# Side-chain requirements of a minibinder against ribosomal protein bL12

The target is the large ribosomal subunit protein bL12 of Burkholderia cenocepacia.

Target sequence: MAIAKEDILAAVEGMTVLELNELVKAFEEKFGVSAAAVAVAGPAGGGAAAAAEEKTEFTVVLAEAGANKVSVIKAVRELTGLGLKEAKDLVDGAPKPIKEGVDKAAAEEAKKKLEEAGAKVEVK

Starting binder: SREARDVQRILPIFFDWEDTKEKIALAKARIAAGKARPGDEANVPRNTRKAKRLHRILIVKVSAGLKKYPTNLNLISMRAILNQ

Backbone model:
């Protein structure tokens, strides 16, 4: 079990693209995590500086209500669970954060729902 | 604009209708959970009558609004929600 990390790196460098893809799949299976996210962010993109893009928490900001305030208020209520008055006040007071500390998938889903209602949305 | 003013006269009625429906739903949920507040049981039928009256008014106003402004997104959305 005393394998130097340099030996592992040399083995990976000697792998074909197919073999490396199978190794990535095995990591994903063994560790139950997004090994594909690591591979996409890795040297296939030409760099090892992916850490700067690994935000884990996002804020969804309602920038403008747009032309369909009724639809936007409905979407805000569905996304936040707020009562009607609170959601209306939030939309009337835009720009306002409507979700904070959510992951990227949740932030993009929220952004999509609000944009479909006609709002202008920012994810920060 | 005249379009904006016409829609602005309808929106408060629509939000009063939605607020009334929310009050009914919350009171019914409390009653069903055995957690009724004072007035909940009397307010359900009272607010139900109010919501039905507002719904009838809104159907007329939103339909008339759409005849004048068929592409107004607030009116289209109000009609869709009223017909649920």
């Amino acid at each position: 079990m005393a394998i130097a990390k340099e030996d592992i790196l040399a083995a990976v460098e000697g792998m074909t693209v197919l073999e490396l893809n199978e190794l990535v799949k095995a990591f994903e299976e063994k560790f139950g995590v997004s090994a594909a996210a690591v591979a996409v962010a890795g040297p296939a993109g030409g760099g090892a500086a992916a850490a700067a893009e690994e935000k884990t928490e996002f804020t969804v900001v309602l920038a403008e209500a747009g032309a369909n305030k009724v639809s936007v208020i409905k979407a805000v209520r569905e996304l936040t669970g707020l009562g009607l008055k609170e959601a209306k006040d939030l939309v009337d007071g835009a720009p306002k954060p409507i979700k904070e500390g959510v992951d990227k998938a949740a932030a993009e889903e929220a952004k999509k729902k609000l944009e479909e209602a006609g709002a202008k949305v920012e994810v920060k | 604009s005249r379009e904006a003013r016409d829609v602005q006269r309808i929106l408060p009625i629509f939000f009063d209708w939605e607020d009334t429906k929310e009050k009914i739903a919350l009171a019914k949920a409390r009653i069903a959970a055995g957690k009724a507040r004072p007035g909940d049981e009397a307010n359900v039928p009272r607010n139900t009558r109010k919501a039905k009256r507002l719904h009838r008014i809104l159907i007329v106003k939103v339909s008339a609004g759409l005849k004048k402004y068929p592409t107004n997104l607030n009116l289209i959305s109000m009609r869709a929600i009223l017909n649920q």

All structures and effects on binding described here are computed, and are plausible estimates rather than measurements.

## Helix 1 and the surface around the target's Lys88

The first mutant, P12D+F15V, is a far better predicted binder than the starting design. In the binder's helix 1, Pro12 has no stable partner, whereas Asp12 forms a salt bridge with the target's Lys88, despite the like charge of target Asp92 nearby. Phe15 lies against the target's Ile73, Leu84 and Lys88, and the smaller Val15 trades Ile73 for Lys85. The binder's Gln8 gains hydrogen bonds to target Lys69 and Asp92 and its Leu11 reaches Lys69, while its Phe14 and Met78 leave target Val70. Removing a proline may also regularize the helix, but neither swap can be credited alone. Both enter the parent sequence, the best design so far and the basis for further swaps.

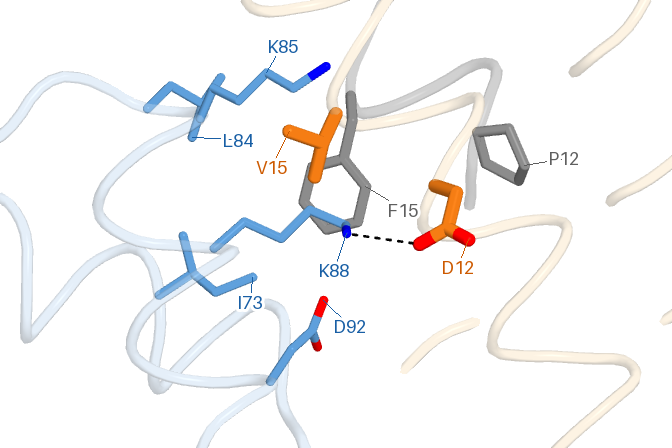
P12D+F15V near the target's Ile73, Leu84, Lys85, Lys88 and Asp92, with old side chains gray, new ones orange and target residues blue. Here and below, any dashes link polar atoms that lie close in one sampled model; the text goes by what most predictions agree on, which may be fewer bonds.

V15F+E18L+S77T scores below the parent sequence. Phe15 regains the target's Ile73, Leu18 rests on target Leu84 as Glu18 does, and Thr77 in helix 3 adds a hydrogen bond to target Asn68. The binder's Gln8 and Leu11, however, lose their contacts, which may outweigh these gains.

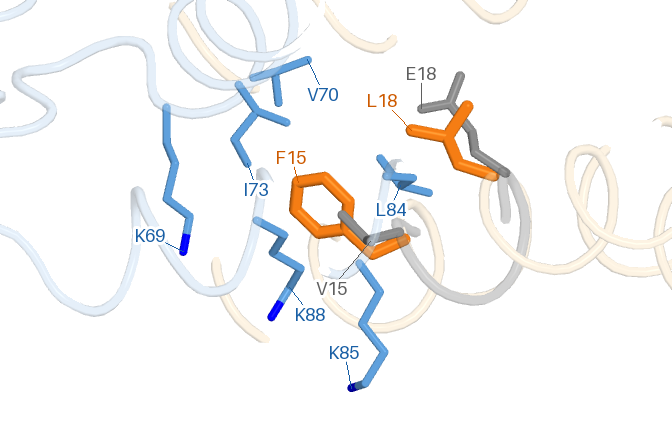
V15F+E18L, with target residues including Ile73, Leu84 and Lys88.

D12W+E22Y is predicted to impair binding severely. Aromatic rings replace two binder carboxylates, Asp12 and Glu22, which pair with the target's Lys88 and Arg77 respectively. The mutant cannot be placed reliably on the target, so loss of the salt bridges is only a likely cause.

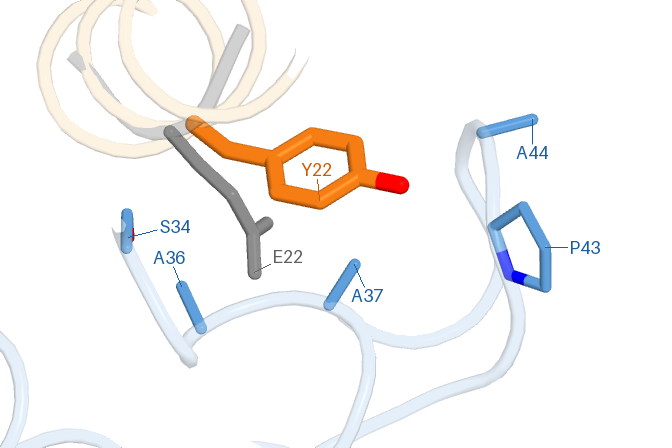
E22Y, with the parent overlaid on the mutant's pose, near the target's Ser34, Ala36, Ala37, Pro43 and Ala44.

For V15E+L73A, predicted affinity is much lower. Glu15 gives up valine's contacts with target Leu84 and Lys85 and pairs with target Lys69. The binder shifts, and its Gln8 and Leu11 disengage. In helix 3, Ala73 keeps leucine's contact with target Asn68 but not with Ala67. A new salt bridge apparently need not compensate for the contacts it displaces.

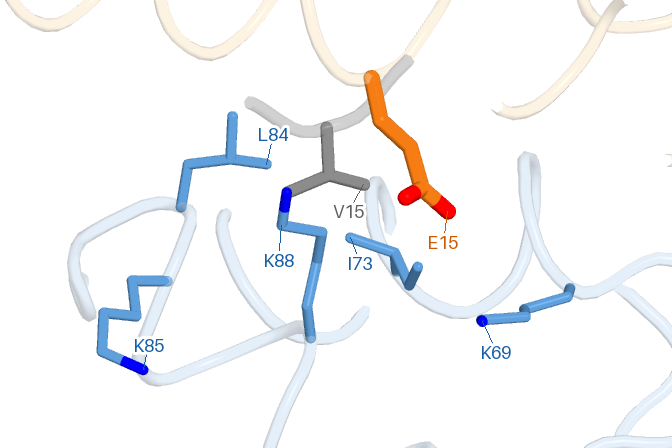
V15E among the target's Lys69, Ile73, Leu84, Lys85 and Lys88.

The mutant D12A+V15F is inferior by the score. Alanine cannot maintain the salt bridge to target Lys88, and Phe15 touches target Ile73 in place of Leu84 and Lys85. The binder's Gln8 and Leu11 again lose their partners, so the cost may extend beyond the swapped positions.

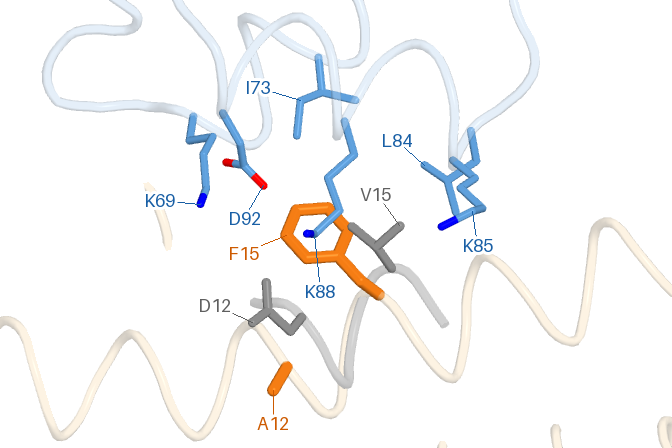
D12A+V15F, with target residues including Ile73, Lys88 and Asp92.

## The target's Ala67–Val70 segment and Leu84 patch

L11Q+N74L is a far poorer predicted binder. In the parent sequence, Leu11 lies against target Lys69, and Asn74 hydrogen-bonds to the target backbone at Ala67, Lys69 and Val70. A leucine side chain cannot make those bonds, and glutamine offers a less hydrophobic surface at position 11. Either could matter, as the modelled complex is too uncertain to show new contacts.

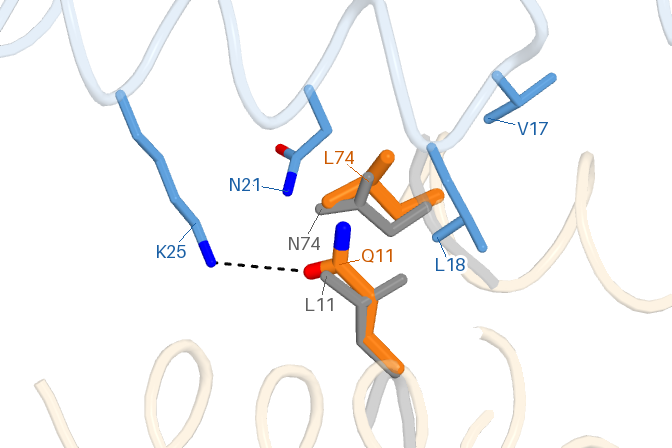
L11Q+N74L, with the parent overlaid on the mutant's pose, near the target's Val17, Leu18, Asn21 and Lys25.

I13M+E18L is predicted to improve binding and becomes the parent sequence. Binder position 13 has no lasting target contact before or after, and position 18 stays against target Leu84. Leucine is chemically a natural neighbor for another leucine, but the unchanged contacts do not explain the gain.

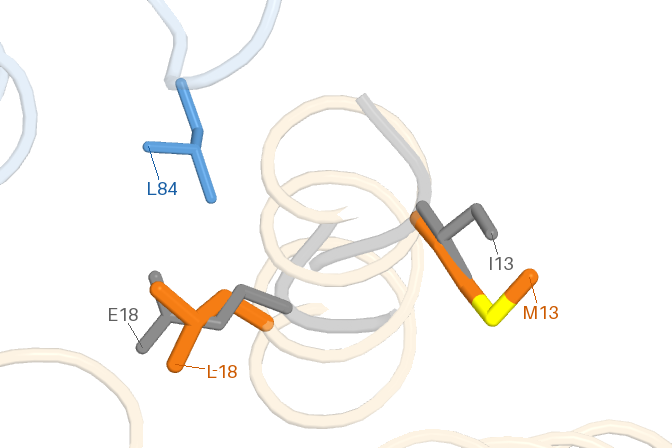
I13M+E18L, shown with the target's Leu84.

D12N+V15F scores far below this new parent. Asn12 resembles aspartate in shape but lacks its charge, and it no longer holds target Lys88. Phe15 adds target Ile73, while the binder's Gln8 and Leu11 detach. The result is consistent with a need for negative charge at position 12, without isolating it.

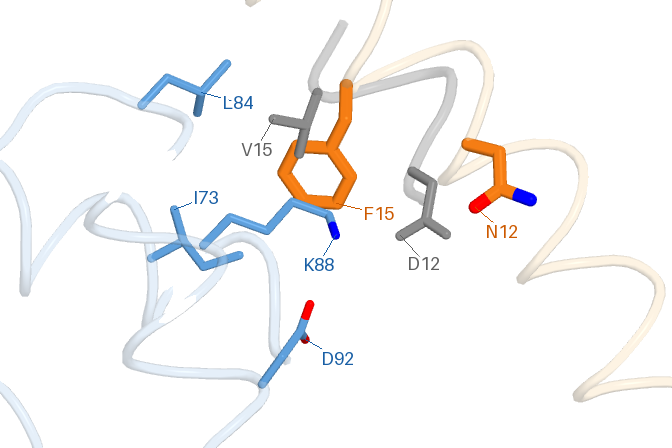
D12N+V15F beside the target's Ile73, Leu84, Lys88 and Asp92.

With D16Q+S77M, predicted affinity falls sharply. Neutral Gln16 loses the salt bridge from Asp16 to target Lys85. The binder's Met77 still touches target Val70 but lacks the serine hydroxyl that bonds to target Asn68. Each swap removes a polar interaction, and nonpolar contact seems not to make up for them.

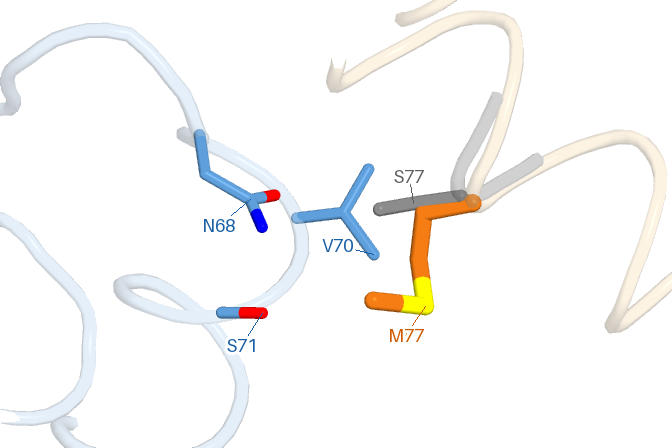
S77M beside the target's Asn68, Val70 and Ser71.

L11Y+L73K+N74I is greatly inferior by the score. Tyr11 reaches beyond target Lys69 to Ile73 and Lys88 and bonds to Asp92, while the binder's Gln8 loses its hydrogen bonds. Lys73 keeps only target Ala67, and Ile74 forfeits the asparagine's bonds to the target backbone. Both hydrophobic replacements of Asn74 thus accompany large losses, which suggests that those bonds matter.

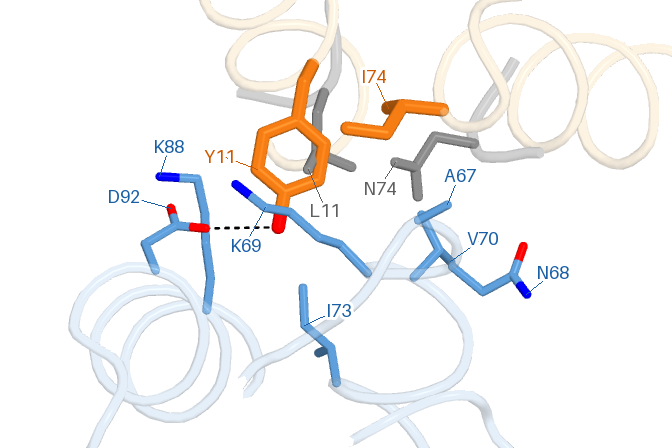
L11Y+N74I with the target's Ala67 to Val70, Ile73, Lys88 and Asp92.

I10L+V15F+L18E scores level with the parent sequence, which is retained. Binder position 10 stays off the target, Glu18 only grazes target Leu84, and the binder's Asp16 and Asp19 leave target Lys85. Phe15 adds target Val70 and Ile73, this time with the contacts of binder Gln8 and Leu11 intact. Phenylalanine is therefore tolerated in some settings, and the earlier losses cannot be assigned to it alone.

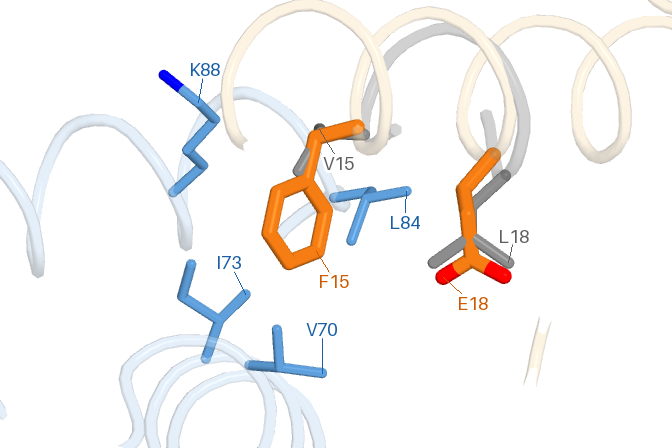
V15F+L18E near the target's Val70, Ile73, Leu84 and Lys88.

R2P+L18E leaves predicted binding essentially unchanged and is not kept. Neither residue at binder position 2 engages the target, and Glu18 lies against target Leu84 as leucine does. The bridge from binder Asp16 to target Lys85 again disappears without evident cost, so neither it nor Leu18 appears essential.

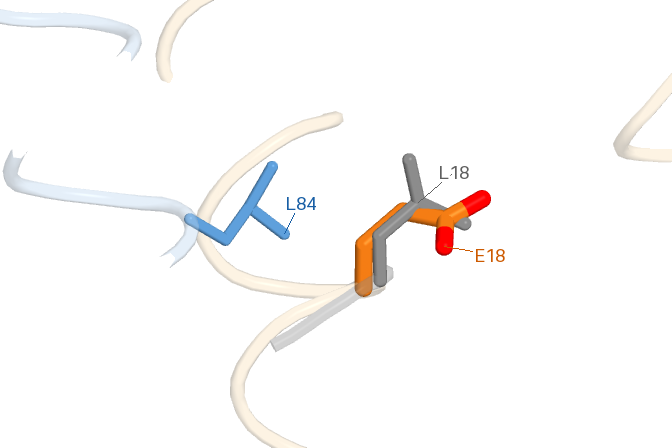
L18E beside the target's Leu84.

## The rim of the interface and the surfaces beyond it

L26E+P38K+V44I is about equal to the parent by the score and is not carried forward. The swaps lie in the binder's helix 1, a loop and helix 2 respectively, and none of these positions has a steady target partner in either design.

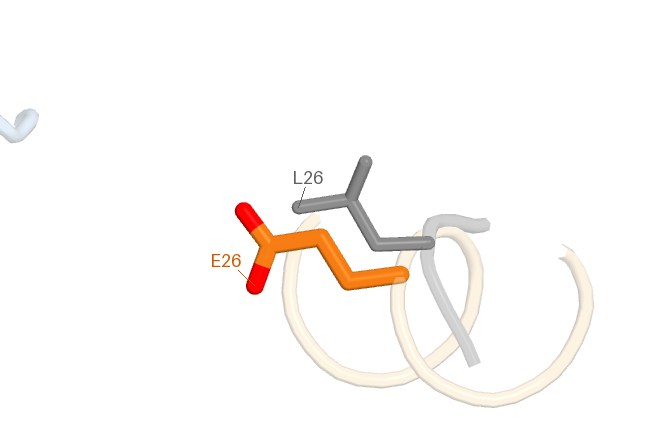
L26E, with no target residue close enough to draw.

Predicted affinity is far lower for L18N+E22Q. Asn18 puts a short polar group where leucine meets target Leu84, and Gln22 removes the charge that pairs with target Arg77. No dependable binding arrangement emerges. Since position 18 tolerates glutamate, and the other mutant lacking Glu22 also has no reliable placement, the lost salt bridge is the stronger suspect.

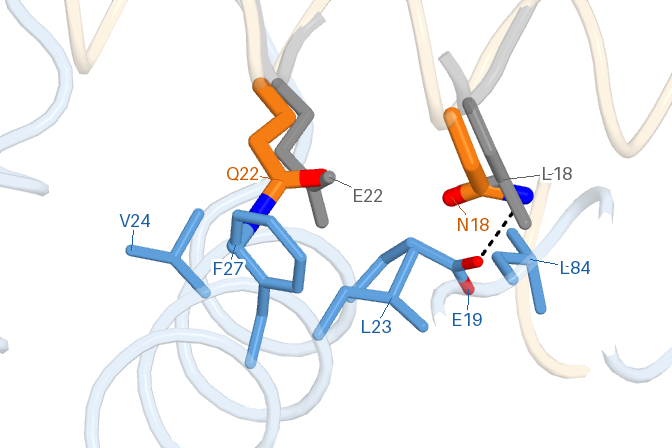
L18N+E22Q, with the parent overlaid on the mutant's pose, near the target's Glu19, Leu23, Val24, Phe27 and Leu84.

R9K+T48I makes no appreciable difference to predicted binding, and the parent stands. Binder positions 9 in helix 1 and 48 in helix 2 lack persistent target contacts with either side chain.

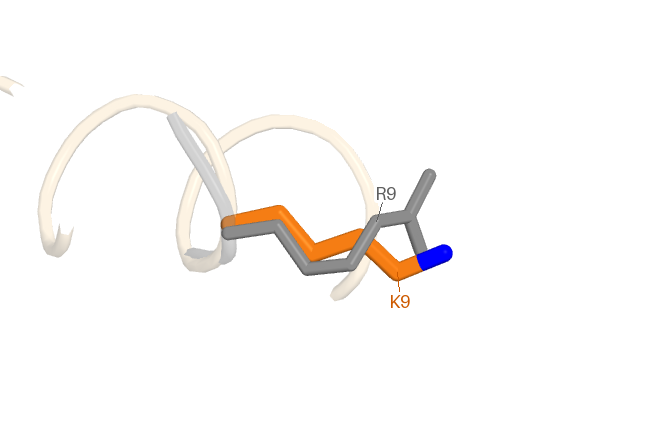
R9K, with no target residue within drawing distance.

Q8Y+F14L is a much poorer predicted binder. Gln8 bonds to both Lys69 and Asp92 of the target, whereas Tyr8 engages only Lys69. Leu14 loses the faint contact of Phe14 with target Val70. An amide, with separate donor and acceptor atoms, may be better suited to linking the oppositely charged pair, although the two swaps are not separated.

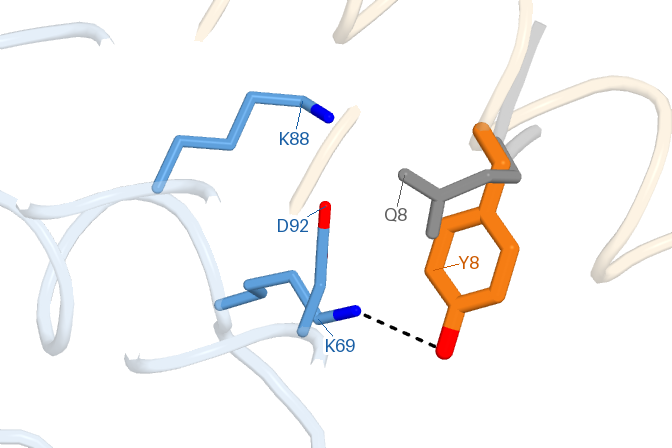
Q8Y near the target's Lys69, Lys88 and Asp92.

L26E+A80P+Q84A scores above the parent sequence and replaces it. None of these binder positions, in helix 1, helix 3 and the terminal loop, holds a target contact before or after. The binder's Met78 returns to target Val70, perhaps because Pro80 alters the end of helix 3, but the contacts offer no direct explanation.

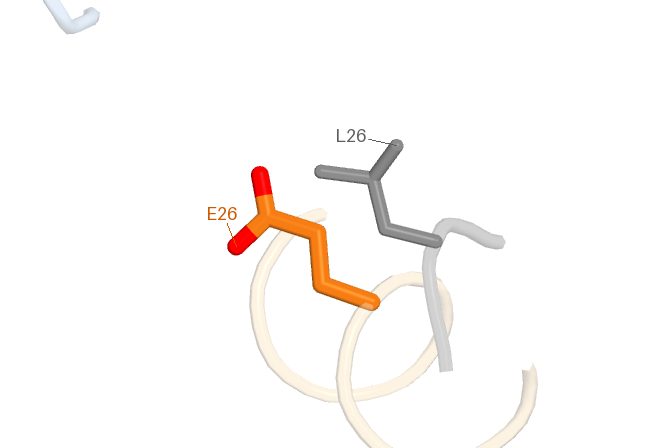
L26E in helix 1, with no target residue near enough to show.

## The interface as a whole

This last mutant is the best design overall. It carries P12D+I13M+F15V+E18L+L26E+A80P+Q84A, scores far above the starting design and has a confidently modelled interface.

Final binder: SREARDVQRILDMFVDWLDTKEKIAEAKARIAAGKARPGDEANVPRNTRKAKRLHRILIVKVSAGLKKYPTNLNLISMRPILNA

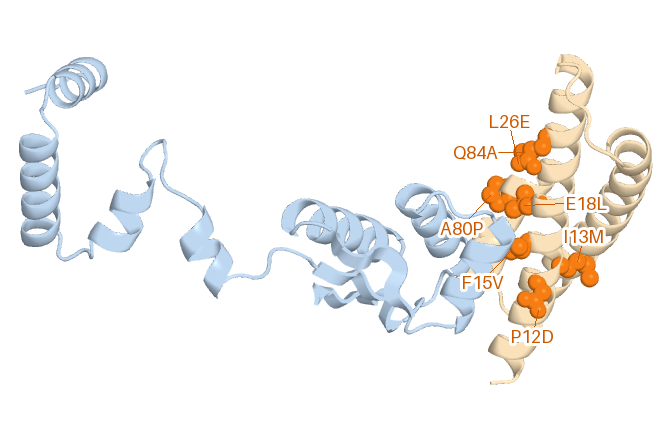
The final complex, with the target pale blue, the binder pale orange and side chains that differ from the start as orange spheres.

The predictions favor a helix 1 that presents acidic side chains to the target's basic ones, chiefly Asp12 to Lys88 and Glu22 to Arg77, with Asp16 to Lys85 apparently more dispensable. They also favor an amide at binder position 8 linking target Lys69 and Asp92, supported by binder Leu11. Between these polar contacts, the binder's Phe14 meets target Val70, and its Val15 and Leu18 cover target Leu84, although Phe15 and Glu18 can be tolerated.

On helix 3, the preferred residues are Asn74 for bonding to the target backbone, a small hydroxyl side chain at position 77 for target Asn68, and hydrophobic Leu73 and Met78 against the target's Ala67–Val70 segment. Because every mutant combines swaps, these assignments remain inferences. Within that limit, the predictions argue against removing the charge at binder position 12 or 22, adding one at 15, placing tyrosine at 8 or 11, and exchanging the hydrogen-bonding side chains at 74 and 77 for hydrophobic ones.